Researcher: The surface this antibody Fv covers is a patch of strands and loops, rich in acidic residues, on the biotin carboxyl carrier protein of acetyl-CoA carboxylase from Alphaproteobacteria.

The target is: MADTPPIDEAAIRTIAALLHETDLSEIEIVHGETKLRVARHVSPTPVTVAPPPVASAAPATAAPTGPAKAPEGAVLSPMVGTAYRAPEPGSRPFVDVGETVRVGQVVMIVEAMKTMNQIIAERAGTVTDIFVEDGQPVEYGEPLLAIA

The starting Fv is: VH: QVQLTESGPGLVAPSQSLSITCTVSGFSLTDYAVHWVRQPPGKGLEWLVVIFGNGLTEYNSALKSRLSISKDNSKSQVFLKMNSLQTDDTAMYYCARLTEGYYWGQGTTLTVSS VL: DIELTQSPATLSVTPGDSVSLSCRASQSIYRILHWYQQKSHESPRLLIKYATRLVSGIPSRFSGSGSGTDFTLSINSVETEDFGMYFCQQSYGKPWTFGGGTKLEIK

Modelled complex:
């Protein structure tokens, strides 16, 4: 009967030193089914073992003056993540351009932090545009599709 | 095999109306939107209008007062009408399906001249 | 309307040169920009979708980069069949708009 799982104290001490040195609030390492999280008292920030390629915000060079306008009827990403048009690779997309959707219908997934977040149509109507490709990185507030 | 083919009058006098037909094959008009795009000679492309499978339409607001689009799903035909033609409406007119593959017709030339 | 400004208007090169074509949007359009090639007397041909995604059947010497307002189409080692017009197009907002084009011509 194992009373206590082995603890890698050297790894914990190394991670704690890195937290202090880097001014990060949290480091989490996932190794197989073992998860090691070391945090300071700050809002937790994810530590990715194999980080999704979070699209670095490409520097906006000399953007024209003026507020950006969201497309009419856009369904926006609620978070930074990876957009998927289907529940699994190779399967049919949730919706295509020209399809009619109902309130509450799942229209896309945004994966963030190993969590699959379902994107729900909050209005009924016709999908007039799909703004992202399957597996595409997306930003908070980035349009995913439009419903008219 | 997906194909789109435009047909139109070729030459039209100013102030008259344009009527162009897009005949499609290889897909159903109830399943896919069809777009119209024009290109004046030696110039860039201008998006005009879309008609969706269910009949919903969206127009380029700059031209909306002169444009109408309709279709006959059973004949696989999309119809573009433009009123009050002027010489600057001279262009190549394309219909296109711009989803699940990207298919353009060969275009039909409209010349607006006396 | 979202304006797309392409530069240069004309690019004269020798086959084998590598080139970059620029497209700038009047507001952020994220990655919702597409690149077309159009040769004389032909319909447009899609090369790149969503700024960076190479369309199936397009040679790998073509690539796209950028997001937000600034976008680039790159051609590594231009071949003789590459001469023609290149347009960027946005599908972020209606009306969809196209850039004025860059003519790629033999020096």
């Amino acid at each position: 009967m194992a009373d206590t799982p082995p603890i890698d104290e050297a790894a914990i001490r190394t991670i704690a030193a890195l937290l202090h040195e880097t001014d990060l609030s949290e480091i989490e390492i996932v190794h197989g089914e073992t998860k090691l999280r070391v945090a300071r008292h700050v809002s937790p920030t994810p530590v990715t073992v194999a980080p999704p390629p979070v699209a670095s915000a490409a520097p906006a060079t000399a953007a024209p003056t003026g507020p950006a306008k969201a497309p009419e009827g856009a369904v926006l990403s609620p978070m930074v993540g990876t957009a998927y048009r289907a529940p699994e690779p190779g399967s049919r997309p949730f919706v295509d351009v020209g399809e009619t959707v109902r309130v509450g219908q799942v229209v896309m997934i945004v994966e963030a932090m190993k969590t699959m977040n379902q994107i729900i149509a909050e209005r009924a109507g016709t999908v007039t545009d799909i703004f992202v490709e399957d597996g595409q990185p997306v930003e908070y507030g980035e349009p995913l599709l439009a419903i008219a | 095999q997906v194909q789109l083919t435009e047909s139109g009058p070729g030459l039209v006098a100013p102030s008259q109306s344009l009527s162009i037909t897009c005949t499609v094959s290889g897909f159903s008009l109830t399943d896919y939107a069809v777009h119209w795009v024009r290109q004046p000679p030696g110039k860039g492309l201008e998006w005009l209008v879309v008609i969706f499978g269910n009949g919903l339409t969206e127009y380029n607001s700059a031209l909306k007062s002169r444009l109408s689009i309709s279709k006959d799903n059973s004949k696989s035909q999309v119809f573009l009408k433009m009123n009050s033609l002027q010489t600057d409406d001279t262009a190549m007119y394309y219909c296109a399906r711009l989803t699940e593959g990207y298919y353009w017709g060969q275009g039909t030339t409209l010349t607006v001249s006396s | 309307d979202i304006e797309l400004t392409q530069s240069p208007a004309t690019l004269s090169v020798t086959p084998g040169d590598s080139v970059s074509l620029s497209c700038r949007a009047s507001q952020s359009i994220y990655r919702i920009l597409h690149w077309y090639q159009q040769k004389s007397h032909e319909s447009p041909r899609l090369l790149i979708k969503y700024a960076t995604r190479l369309v199936s059947g397009i040679p790998s010497r073509f690539s796209g980069s950028g997001s937000g307002t600034d976008f680039t189409l790159s051609i590594n080692s231009v071949e003789t069949e590459d001469f023609g017009m290149y347009f960027c197009q946005q599908s972020y907002g209606k009306p969809w708009t196209f850039g004025g084009g860059t003519k790629l011509e033999i020096k």

Modeller: All structures and outcomes here come from structure prediction, with no binding measurements behind them. Numbering runs sequentially along each chain rather than following an antibody scheme.

Researcher: Heavy-chain F52 rests against target V97 and T128. What does F52Y do?

Modeller: It underperforms the starting design in silico, so phenylalanine stays. Tyrosine keeps both contacts and adds a hydrogen bond to the target's T128 backbone, so the contacts don't explain the loss.

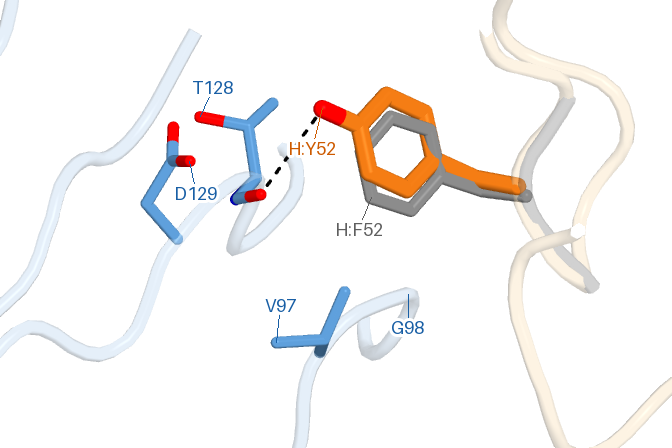
Heavy-chain F52Y, old binder overlaid on the new pose, with the old side chain gray, the new orange, and target V97, T128 and D129 blue. Dashes in these pictures mark polar contacts in a single prediction; a bond that most other predictions lack is treated as absent in the text.

Researcher: Heavy-chain E58 lies against target T128, close to the like charge of D129. How does E58Q fare?

Modeller: It is predicted to boost binding and becomes the best design so far. Glutamine, similar in size but neutral, keeps the T128 contact and probably relieves the repulsion.

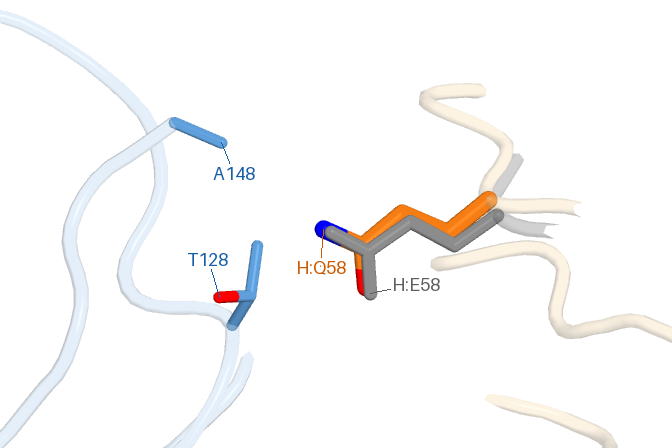
Heavy-chain E58Q beside target T128 and A148.

Researcher: Light-chain Y30 covers target E139, E142 and P143. What about Y30V?

Modeller: This design underperforms in silico and is set aside. Valine retains only the E142 contact, and the pose shifts, with light-chain R31 gaining a salt bridge to target E142. Valine seems too short to replace the ring.

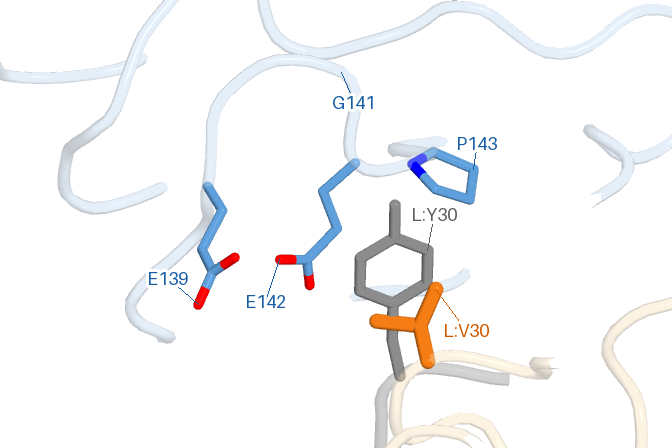
Light-chain Y30V with target E139, E142 and P143.

Researcher: Light-chain K94 forms a salt bridge with target D129. What happens with K94R?

Modeller: The mutation is predicted to diminish binding, so lysine remains. Arginine makes the same bridge, which leaves the cause unclear.

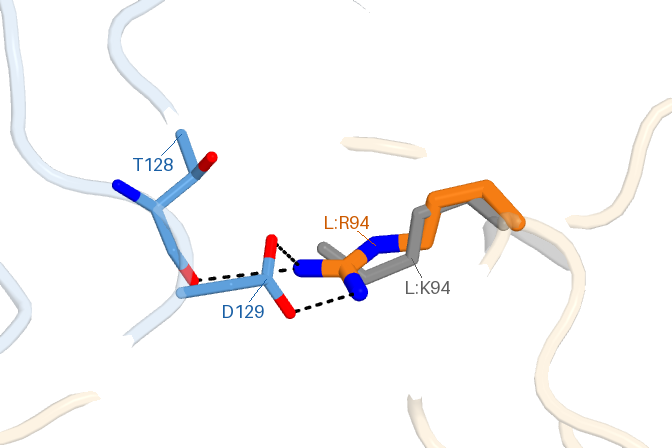
Light-chain K94R near target T128 and D129.

Researcher: In CDR-H3, heavy-chain E100 sits near another acid, target D96. And E100K?

Modeller: It outperforms the best design so far in silico and is carried forward. Lysine forms a salt bridge with D96, plausibly turning repulsion into attraction.

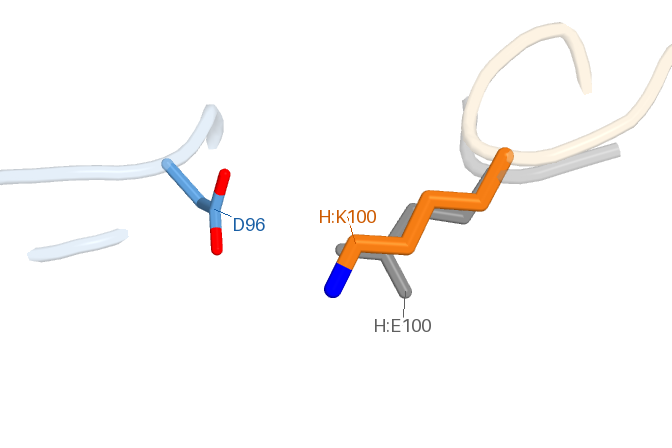
Heavy-chain E100K beside target D96.

Researcher: Heavy-chain K100 now pairs with target D96. What does K100Y do?

Modeller: It is predicted to diminish binding and is dropped. Tyrosine leans on D96 and hydrogen-bonds to it, which for this bulky residue apparently doesn't make up for the salt bridge.

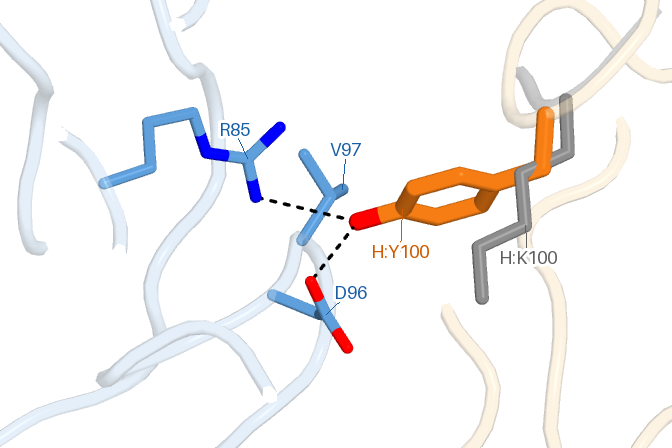
Heavy-chain K100Y with target R85, D96 and V97.

Researcher: Back at light-chain Y30, lying across target E139, E142 and P143, how does Y30K fare?

Modeller: It underperforms by a wide margin in silico, so tyrosine stays. Lysine makes a salt bridge with E142, but the pose moves and light-chain K49 loses its packing against target E133. A complementary charge seems a poor substitute for the ring's broad face.

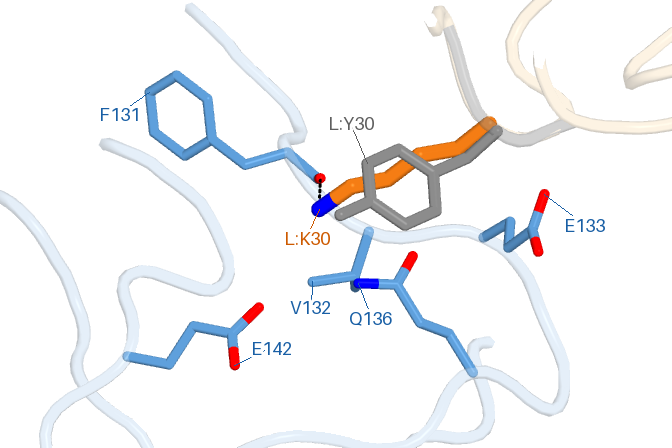
Light-chain Y30K, old binder overlaid on the new pose, with target F131, E133 and E142.

Researcher: What if heavy-chain K100, the salt-bridge partner of target D96, takes the mutation K100H?

Modeller: Predicted binding is about level, and lysine is retained. Histidine rests against D96 and hydrogen-bonds to it, as tyrosine does. Its smaller ring may fit more easily, though the contacts don't separate the two.

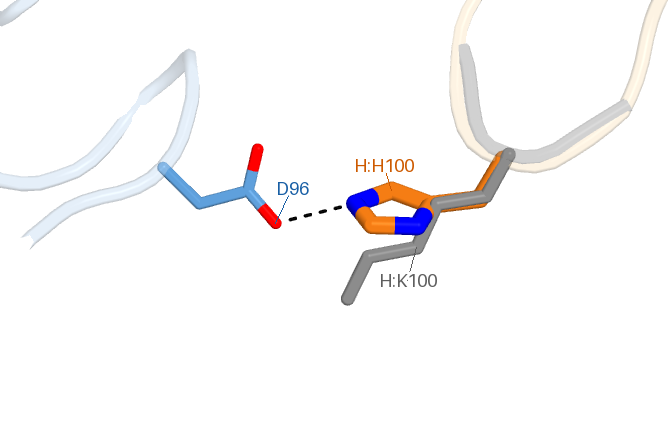
Heavy-chain K100H beside target D96.

Researcher: Light-chain R31 hydrogen-bonds to the backbone of target P137. What comes of R31F?

Modeller: The design underperforms in silico and is not kept. Phenylalanine only grazes target Q136, P137 and E142, and light-chain R53 loses its salt bridge to target E133. This polar, acidic area probably suits a positive hydrogen-bond donor better.

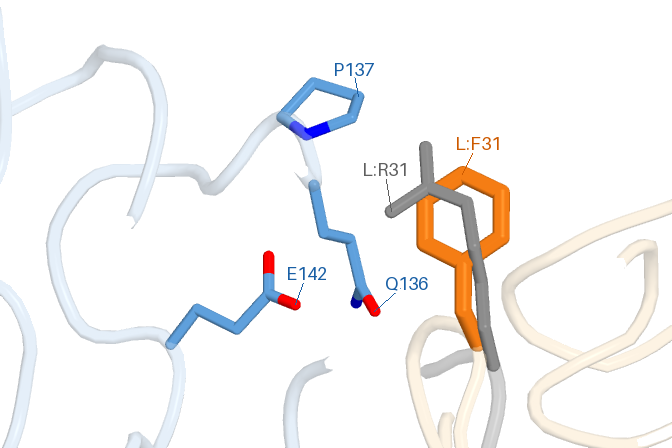
Light-chain R31F with target Q136, P137 and E142.

Researcher: Light-chain Y92 nestles against target K69, A70, P71 and P143, hydrogen-bonding to the K69 backbone. And Y92N?

Modeller: That mutation is predicted to diminish binding, so tyrosine remains. Asparagine loses the hydrogen bond and merely brushes target P71, F131 and P143, although light-chain Y50 picks up a contact with target V132. The short side chain likely can't fill the ring's space.

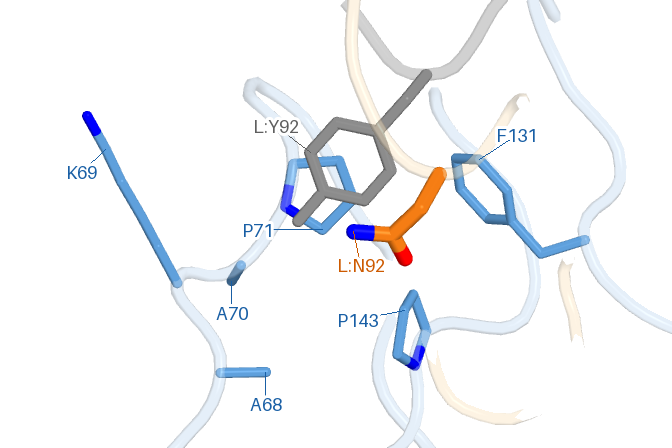
Light-chain Y92N among target K69, A70, P71, F131 and P143.

Researcher: Y30F removes the hydroxyl from light-chain Y30, the ring over target E139, E142 and P143. What is the effect?

Modeller: There is little difference in silico, and tyrosine is kept. Phenylalanine makes the same contacts. Together with the valine and lysine designs, this suggests that the ring matters and the hydroxyl is dispensable.

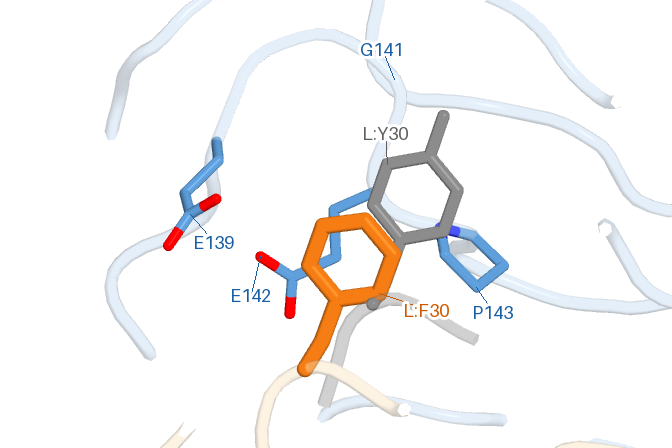
Light-chain Y30F with target E139, E142 and P143.

Researcher: Light-chain I32 sits against target F131. How does I32P do?

Modeller: It is predicted to boost binding and joins the best design so far. Proline also sits against F131, so the contacts offer no explanation. Its constrained backbone might steady CDR-L1 in a suitable shape.

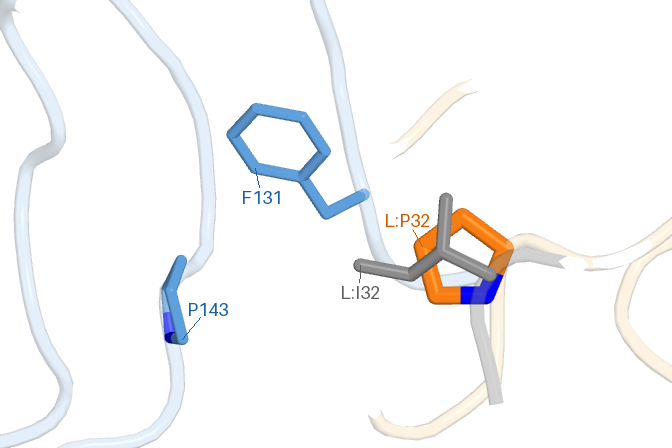
Light-chain I32P near target F131 and P143.

Researcher: In this design, light-chain R31 rests on target Q136. What about R31E?

Modeller: It underperforms severely in silico and is discarded. The Fv can't be placed reliably on the target, so no new contacts can be described. Glutamate is plausibly repelled by nearby acids such as target E142.

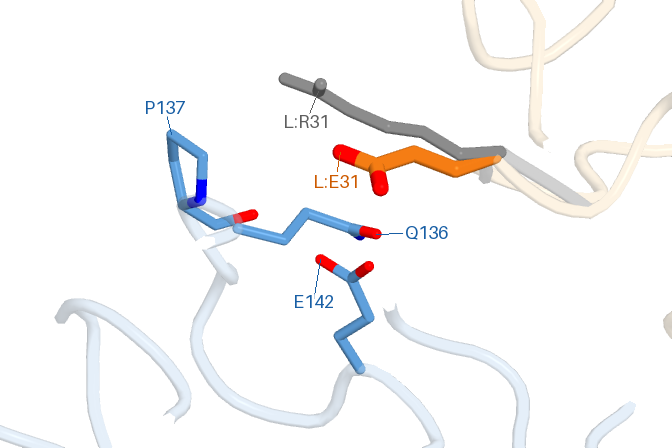
Light-chain R31E, overlaid on the earlier design's pose, with target Q136, P137 and E142.

Researcher: With light-chain P32 in place, heavy-chain K100 still bridges to target D96. How does K100H fare in this setting?

Modeller: Again the designs are roughly tied in silico, and lysine stays. Histidine touches D96 and hydrogen-bonds to it as before, suggesting that a salt bridge isn't essential here.

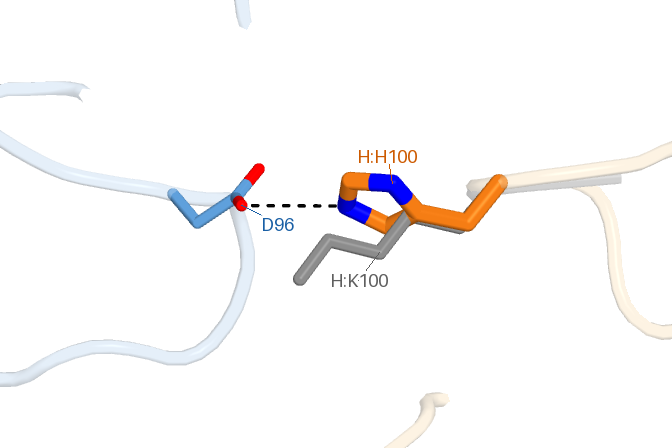
Heavy-chain K100H next to target D96.

Researcher: Heavy-chain T99 lies against target V97. What does T99N do?

Modeller: Predicted binding hardly moves, so threonine remains. Asparagine swaps the V97 contact for a hydrogen bond to target D96, perhaps an even trade.

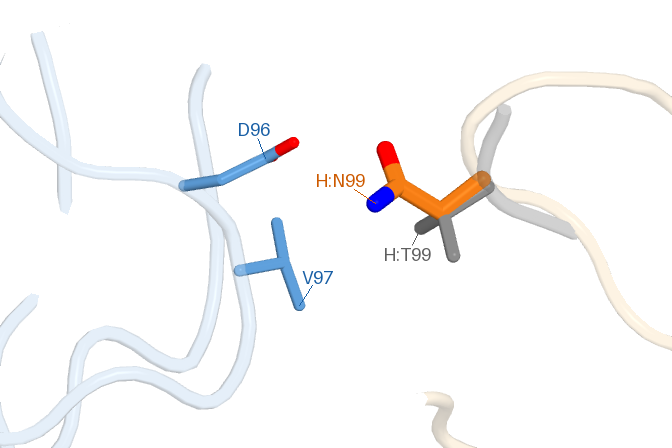
Heavy-chain T99N with target D96 and V97.

Researcher: And T99D, putting an acid where heavy-chain T99 meets target V97?

Modeller: It performs much the same in silico and isn't adopted. Aspartate scarcely reaches V97, so that contact probably contributes little.

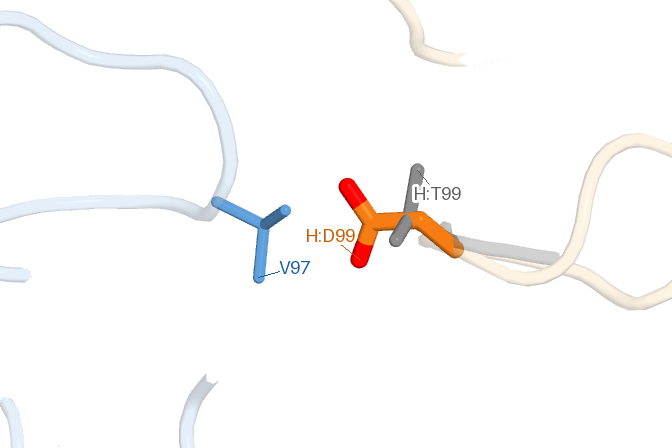
Heavy-chain T99D beside target V97.

Researcher: Which design is best overall?

Modeller: The one with heavy-chain E58Q/E100K and light-chain I32P. It far outperforms the start in silico, and its interface is confidently predicted.

Its sequence is: VH: QVQLTESGPGLVAPSQSLSITCTVSGFSLTDYAVHWVRQPPGKGLEWLVVIFGNGLTQYNSALKSRLSISKDNSKSQVFLKMNSLQTDDTAMYYCARLTKGYYWGQGTTLTVSS VL: DIELTQSPATLSVTPGDSVSLSCRASQSIYRPLHWYQQKSHESPRLLIKYATRLVSGIPSRFSGSGSGTDFTLSINSVETEDFGMYFCQQSYGKPWTFGGGTKLEIK

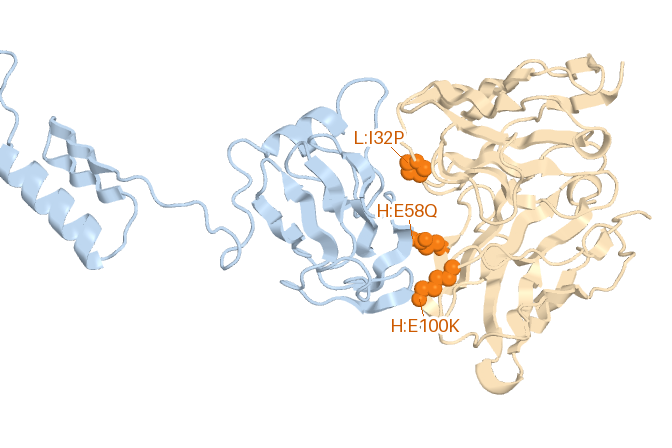
The final complex, with the target pale blue, the Fv pale orange and the mutated side chains as orange spheres.

Researcher: What does this target want from a binder?

Modeller: The predictions favor neutral or positive partners for its acids: glutamine at heavy-chain 58 near target D129, lysine or histidine at heavy-chain 100 facing target D96, and lysine over arginine at light-chain 94. They also favor arginine at light-chain 31, tyrosine or phenylalanine at light-chain 30, tyrosine at light-chain 92, proline at light-chain 32 and phenylalanine at heavy-chain 52. Heavy-chain 99 tolerates several small polar residues.

Other modelled contacts are untested by mutation. Light-chain K49 and R53 form salt bridges with target E133, light-chain Y50 covers target F131 and E133, and heavy-chain N54 and L56 meet target T126.

The predictions argue against glutamate at heavy-chain 58 or 100, tyrosine at heavy-chain 52 or 100, and losing the ring at light-chain 30 or 92, even for a salt bridge at 30. At light-chain 31, they disfavor phenylalanine and especially glutamate.